# Editing a minibinder against ribosomal protein bS6

The target is bS6, a protein of the small ribosomal subunit, from Candidatus Sneabacter namystus. The starting design is a helical minibinder of 71 residues.

Target: MKNMPEENRSNFTDLADRLYELVLVVKGSVSSEDADRIALDILSTSLNVEKAVIKREVWGFRKLAYPIKDFKRGHYLFFGLKADSESIQKLKRKLVKSSDLLRYIVLRVSNMSSEPSAILSQESTSGATTSGRAASRS

Starting design: RLREILEAMLRVLKKKKDEQAAIHINLLERALKAIENDGDDEEIREQMRELITFIAEDDPDAYRKYRKYIQ

Co-folded model of the target and the binder:
């Protein structure tokens, strides 16, 4: 069972669709709207975005632990993808060549929640206040 | 072992309270769950190495704590 070569089954590309999570860090010199457009443009080179992107989140314009390509901040964008592994490898080649991206990571997952990622709620870190709503009394 | 590296990174990052650590913690927790479900899969193992590199380049303090597991 474990000795069977899995590569022989990759000939059935429609059977090879998997779920992936992609996080992109776009250079901080662009607007959030431009960062989103840049990310979608890159995805479209390797994927049919309308079919492949099944979840999308904006994680925010955040400080980096240290400067990357002289940028101290970057736009973090999340995409849930449904695609075959070959398309994802093609996408990775495009991502590594982009001058607009500081970092990226692709993770294959077994399922994808429809709920927002925990980072968007910020409730997992104690001390996160909800006072941003009105802060005052209303 | 990849799982042990990821768990060590998670422990280091949970001591930090910054925004960057929250992103990495989220990614690490997702990765550890994927290993529990299908840890023998070659693609899963490769993405774990990629995640370690991603975090190491993005957070040198965490990298310094776990670099002995990476070589």
């Amino acid at each position: 069972m474990k000795n069977m070569p899995e590569e022989n089954r990759s000939n059935f590309t429609d059977l090879a669709d998997r779920l992936y999570e992609l996080v992109l860090v776009v250079k901080g010199s662009v607007s959030s709207e431009d960062a989103d457009r840049i990310a979608l443009d890159i995805l479209s080179t390797s994927l049919n975005v309308e079919k492949a992107v099944i979840k999308r989140e904006v994680w925010g314009f955040r400080k980096l632990a240290y400067p990357i390509k002289d940028f101290k901040r970057g736009h973090y964008l999340f995409f849930g993808l449904k695609a075959d592994s070959e398309s994802i490898q093609k996408l990775k080649r495009k991502l590594v060549k982009s001058s607009d991206l500081l970092r990226y990571i692709v993770l294959r997952v077994s399922n994808m929640s429809s709920e927002p990622s925990a980072i968007l709620s910020q409730e997992s870190t104690s001390g996160a206040t909800t006072s941003g709503r009105a802060a005052s009394r209303s | 072992r990849l799982r042990e590296i990821l768990e060590a990174m998670l422990r280091v990052l949970k001591k930090k309270k910054d925004e960057q650590a929250a992103i990495h913690i989220n990614l690490l927790e997702r990765a550890l769950k994927a290993i529990e479900n299908d840890g023998d899969d070659e693609e899963i193992r490769e993405q774990m190495r990629e995640l370690i590199t991603f975090i190491a380049e993005d957070d040198p303090d965490a990298y310094r704590k776990y670099r002995k597991y990476i070589q």

The binder lays helices 2 and 3 across the target's strands. Its I23 sits among target W59, R62, Y76 and I119, while its L27, L51 and F54 cover a patch around target I105 and L107. Binder D38, D41 and E43 form salt bridges with target R108.

All structures and binding changes here are computed, and none is measured in the lab. Each variant edits the best binder so far, called the template, and is compared with it.

## R30->Y and E50->W

Binder R30, in helix 2, forms a salt bridge with target E21, and E50, in helix 3, forms one with target K92. The variant's predicted interaction loses strength against the template, which stays. No reliable pose emerges, so new contacts cannot be read. Removing both charge pairs may be the cost, but the edits cannot be separated.

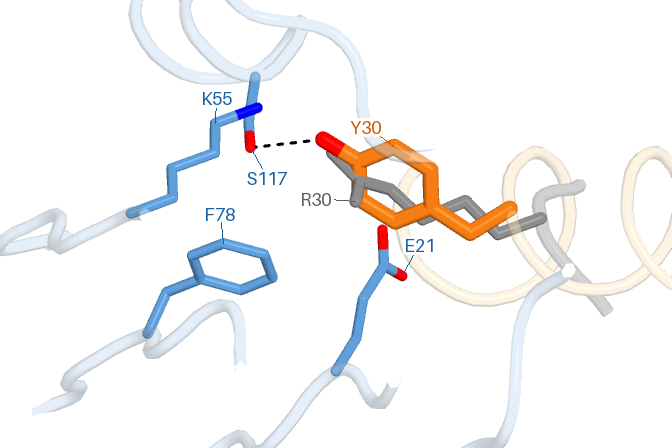
R30->Y near target E21, K55 and F78, with the old side chain gray, the new one orange and target residues blue. Dashes in these pictures mark polar contacts in a single prediction; a bond that most other predictions lack is treated as absent in the text.

## Q20->F and E57->L

Q20, in helix 2, grazes target K63 and Y76, while E57, in helix 3, pairs with target R103. Predicted binding holds, and the template is unchanged. F20 rests against target K63. L57 still lies against R103, and its backbone hydrogen-bonds to target Y66. The lost salt bridge seems dispensable, or else is offset.

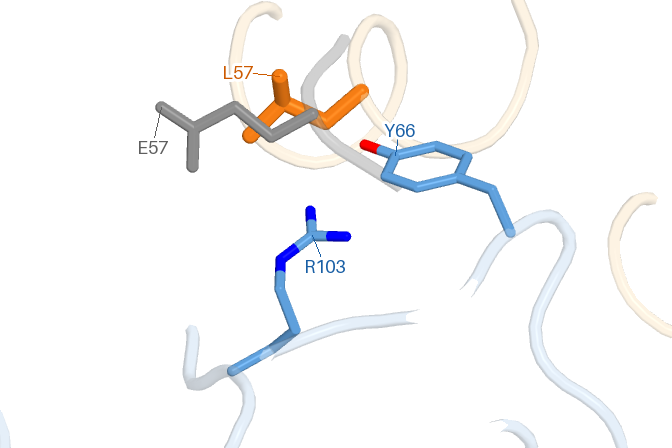
E57->L beside target Y66 and R103.

## Q47->S

Q47, in helix 3, lies against target L107 and R108 and hydrogen-bonds to the R108 backbone. The predicted effect on binding is strongly positive, making this the template. Serine keeps the same contacts, so they do not explain the gain. Perhaps a shorter side chain lets the helix settle closer. Elsewhere, binder D58 trades its hydrogen bond with target Y76 for a salt bridge with R103, and binder D38 loses its bridge to R108.

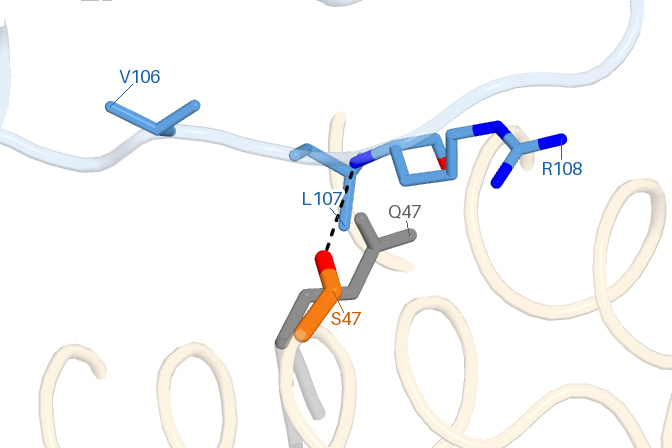
Q47->S beside target V106, L107 and R108.

## N26->T and L51->G

N26, in helix 2, brushes target W59, and L51, in helix 3, presses on target L107. Binding is expected to fall sharply, so neither edit is kept. T26 now meets W59, but G51 hardly reaches target I105 or L107. Glycine removes a hydrophobic side chain and tends to destabilize helices, which makes it the likelier culprit.

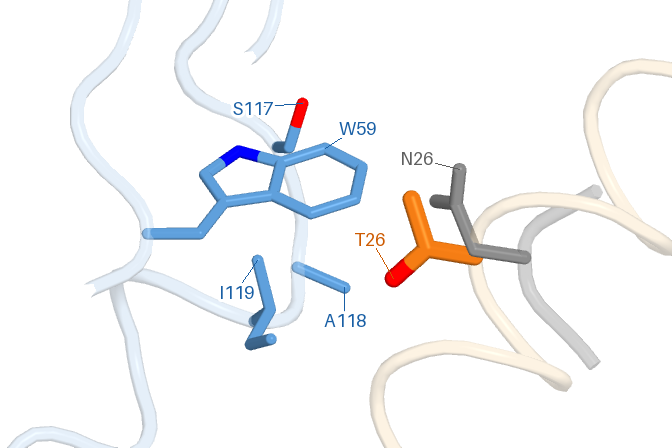
N26->T near target W59, S117, A118 and I119.

## M48->I and E50->M

Both positions lie in helix 3, where M48 touches target L107 and E50 pairs with target K92. Benchmarked against the template, the variant ranks about equally for predicted binding and is set aside. I48 only skims L107, and M50 only skims target I105. Neither original contact appears essential.

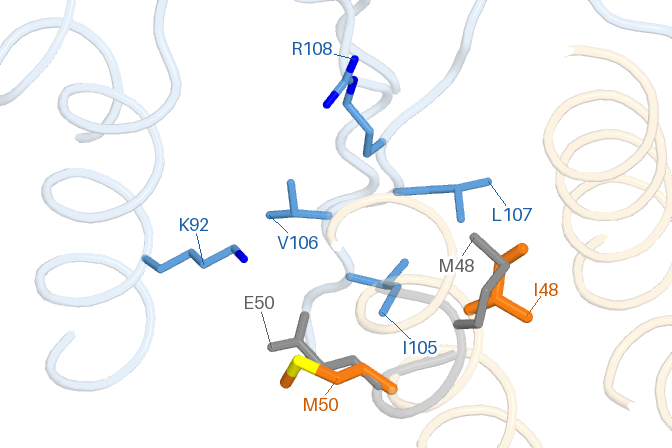
E50->M and M48->I near target K92, I105 and L107.

## N37->E and F54->M

N37, in helix 2, hydrogen-bonds to target S110. F54, in helix 3, spreads over target R103, Y104 and I105. Together the edits push predicted binding upward, and both enter the template. E37 hydrogen-bonds to target N111 instead, and M54 rests on I105 alone. Flexible methionine may fit more easily than a ring, though either edit could supply the gain.

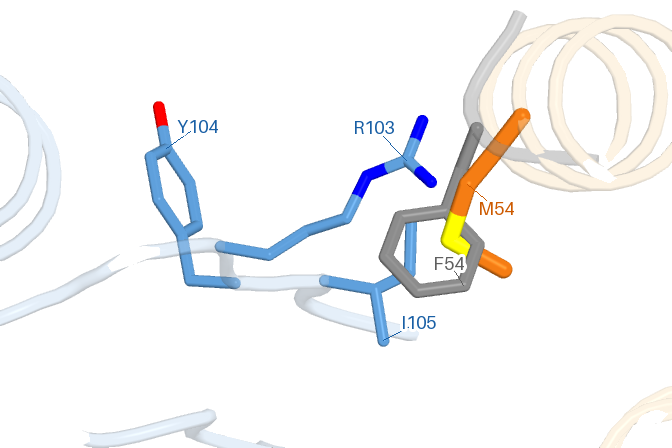
F54->M beside target R103, Y104 and I105.

## E37->W and M48->Y

Binder E37 holds that hydrogen bond to target N111, and M48 leans on target L107. The modelled interaction weakens, and the template stands. W37 lies against target R108 and S110, while Y48 finds no lasting partner. The new packing probably fails to repay the two lost contacts.

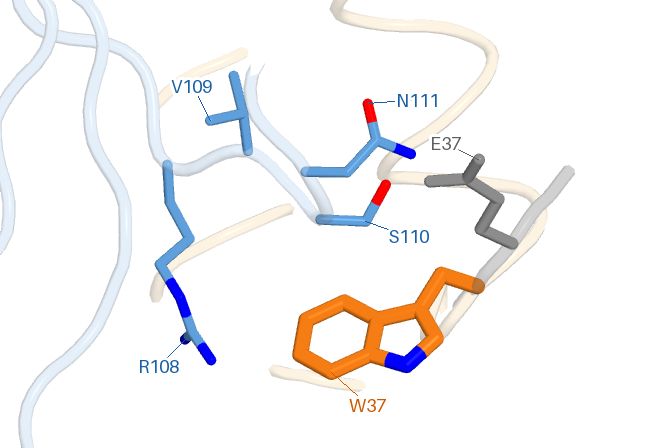
E37->W beside target R108, S110 and N111.

## L51->Y and D58->I

L51 contacts target L107. D58, further along helix 3, touches target A65 and pairs with R103. Predicted binding worsens greatly, and both edits are dropped. Y51 reaches target I105 and L107, but I58 only brushes target A65 and Y66. A large polar ring may suit the hydrophobic patch poorly, and the lost salt bridge may add to the cost.

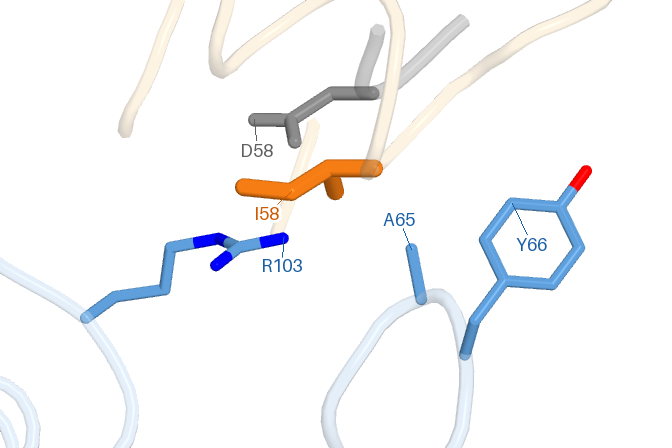
D58->I near target A65, Y66 and R103.

## Q20->A and E57->A

In the current template, Q20 lies against target L64 and A65 and hydrogen-bonds to Y76 and the K63 backbone. E57 only grazes target Y66 and R103. The computed effect on binding is positive, and both alanines are carried forward.

A20 keeps contact with target A65, while A57 has no steady partner. Binder I23 regains target W59, and binder L51 regains I105. Trimming these side chains may let the hydrophobic residues seat better, and alanine also favors helices.

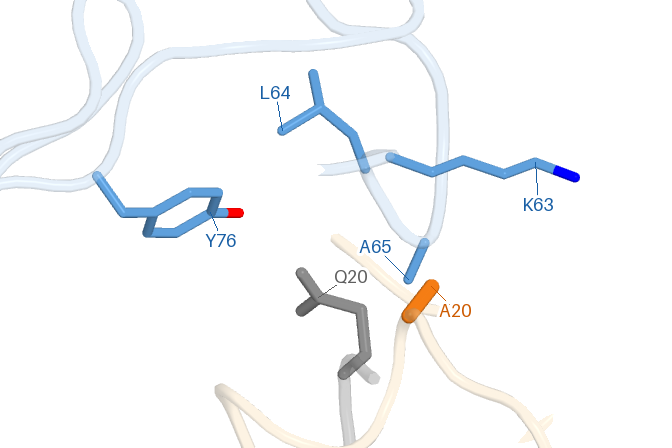
Q20->A near target K63, L64, A65 and Y76.

## M54->W and R64->A

M54 sits against target R103 and I105, whereas binder R64, in helix 4, makes no lasting contact. Binding is predicted to fall steeply, so the template remains. W54 covers target R103, Y104 and I105 and hydrogen-bonds to the Y104 backbone. A64 stays clear of the target, so suspicion falls on the tryptophan despite its extra contacts.

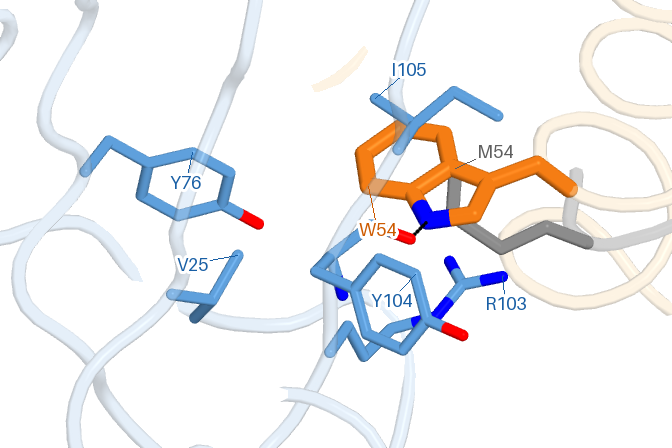
M54->W near target V25, R103, Y104 and I105.

## L51->A

Binder L51 now spans target I105 and L107. Against the template, this variant ranks far lower for predicted binding and is discarded. A51 scarcely reaches I105, though binder A31 picks up L107. Since alanine suits a helix, the loss probably reflects missing hydrophobic bulk, which would also fit the glycine result.

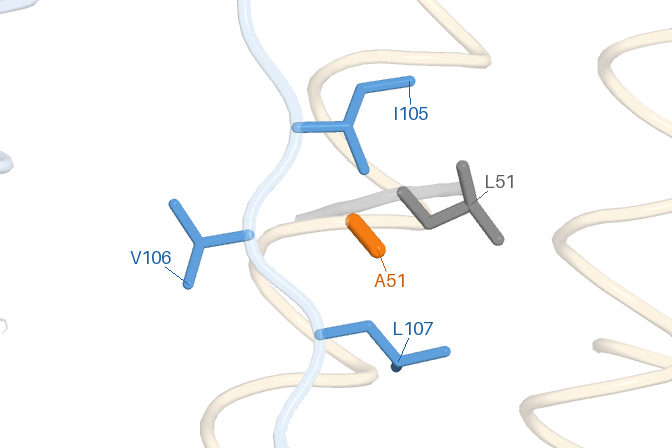
L51->A beside target I105, V106 and L107.

## A22->Q and M54->W

A22, in helix 2, just brushes target I119, and M54 rests on target R103 and I105. The pair drives predicted binding far downward and is not kept. Q22 finds no steady partner. W54 again lies along target R103 to I105, while binder L51 loses I105, hinting that the ring disturbs its neighbor's packing.

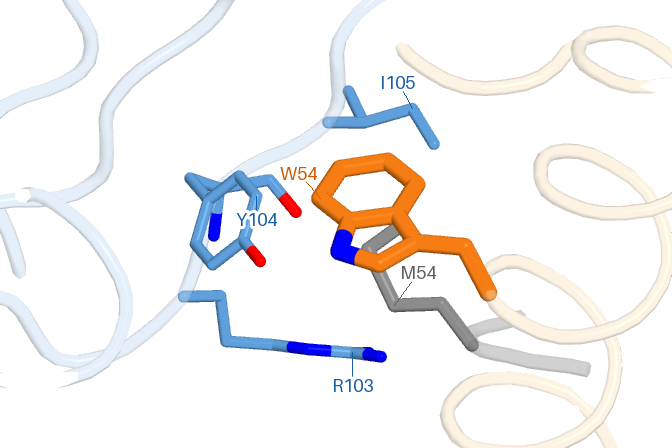
M54->W beside target R103, Y104 and I105.

## M54->W

Here the only edit is to M54, which contacts target R103 and I105. The predicted interaction loses a great deal of strength, and methionine stays. W54 makes its familiar contacts, but binder A20 and D59 lose target A65, and binder R30 loses target W59. Tryptophan alone is therefore enough for the drop, possibly because its bulk shifts the binder out of its best fit.

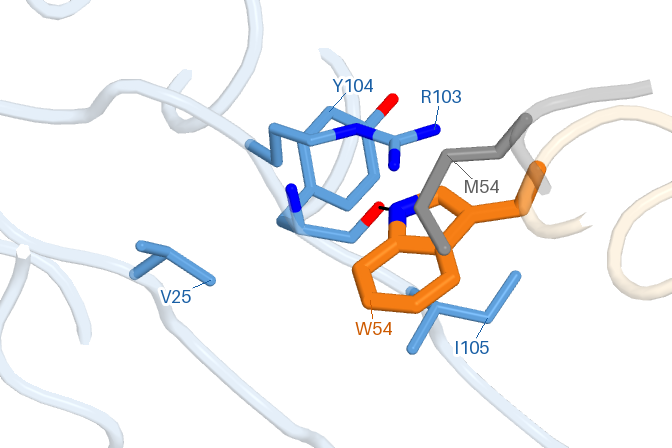
M54->W near target V25, R103, Y104 and I105.

## H24->F and D38->Y

H24, in helix 2, grazes target A65, and the loop residue D38 grazes target S110. Computed binding worsens markedly, leaving the template in place. F24 has no lasting contact, Y38 lies against target R108 and S110, and the whole pose shifts. Either ring could be responsible, as could losing an acid near R108.

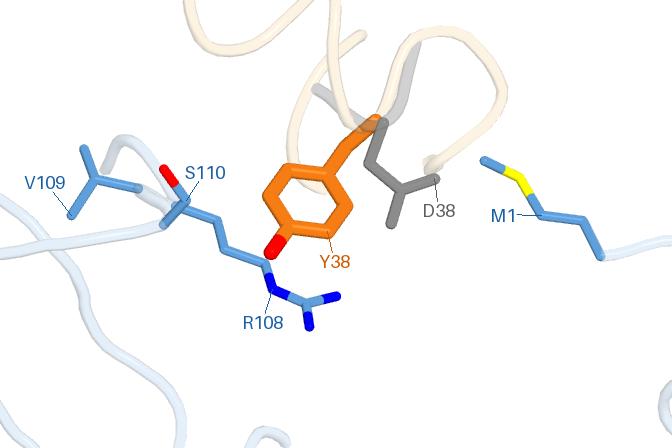
D38->Y near target R108, V109 and S110, with the template overlaid on the variant's pose.

## E43->W

E43, in helix 3, forms salt bridges with target R18 and R108 and hydrogen-bonds to target Y20. The expected effect on binding is strongly negative, so glutamate is retained. W43 contacts target Y20, V106, L107 and R108 but makes none of those polar bonds. A site flanked by two arginines evidently prefers a carboxylate to more hydrophobic surface.

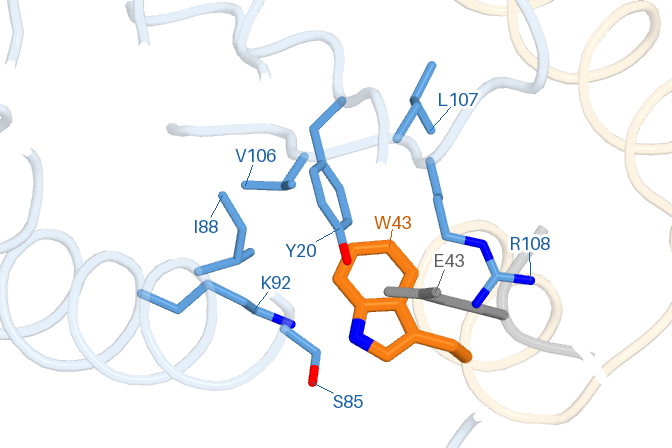
E43->W near target Y20, V106, L107 and R108.

## N26->Y and I44->V

N26 lightly touches target W59, A118 and I119, while I44, in helix 3, lies against target R108. Binding is expected to rise, and this variant becomes the template. Y26 nestles against target W59, S117 and I119 and hydrogen-bonds to E21. V44 keeps its contact with R108, and binder D38 recovers its salt bridge there. Tyrosine plausibly fills unused space while satisfying its hydroxyl, although valine may contribute.

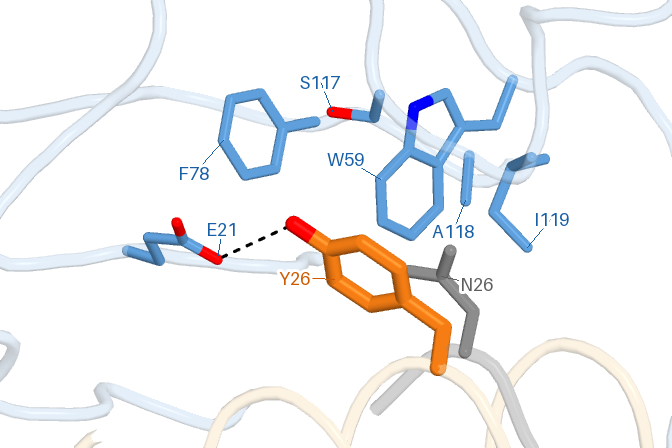
N26->Y near target E21, W59, S117 and I119.

## L51->A and M54->W

L51 covers target I105 and L107, and M54, one helical turn away, touches I105. The variant ranks below the template for predicted binding, and neither edit is adopted. A51 hardly meets I105, while W54 extends over target V25, R103, Y104 and I105. Whatever room alanine frees, the tryptophan apparently cannot make up for the leucine.

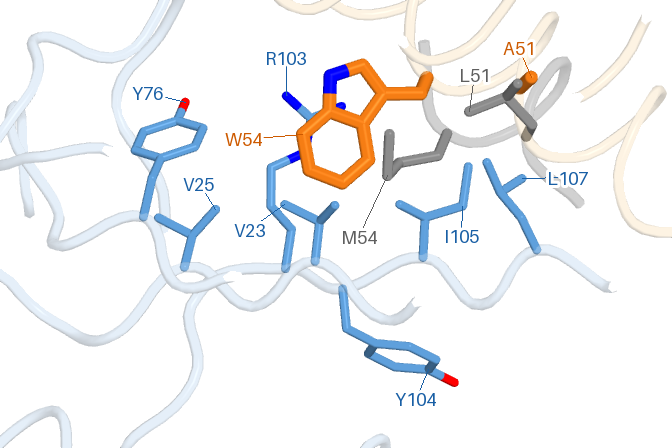
M54->W and L51->A near target V25, R103, I105 and L107.

## What the target wants from a binder

The best design is the N26->Y and I44->V variant, which also carries Q20->A, N37->E, Q47->S, F54->M and E57->A. It is predicted to bind far better than the start, with a confidently modelled interface.

Final design: RLREILEAMLRVLKKKKDEAAAIHIYLLERALKAIEEDGDDEEVRESMRELITMIAADDPDAYRKYRKYIQ

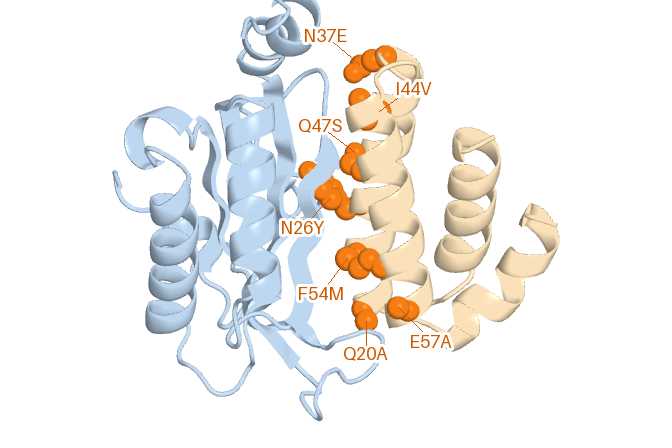
The final complex, with the target pale blue, the binder pale orange and side chains that differ from the start as orange spheres.

The predictions favor medium-sized hydrophobic side chains over target I105 and L107, namely leucine at binder position 51 and methionine at 54. They favor an acid at binder 43, facing target R18 and R108, and a small serine at 47, hydrogen-bonded to the R108 backbone. Binder I23 and L27 add hydrophobic contacts, and D38 and D41 add salt bridges, though none of these four is tested alone.

Paired edits give weaker support for tyrosine at binder 26 beside target W59, alanines at 20 and 57, glutamate at 37 and valine at 44. They also argue for keeping binder R30 opposite target E21 and binder D58 opposite target R103.

The predictions disfavor shrinking binder position 51 or placing tryptophan at 43 or 54. Against this target, a larger side chain often touches more residues while making a poorer design.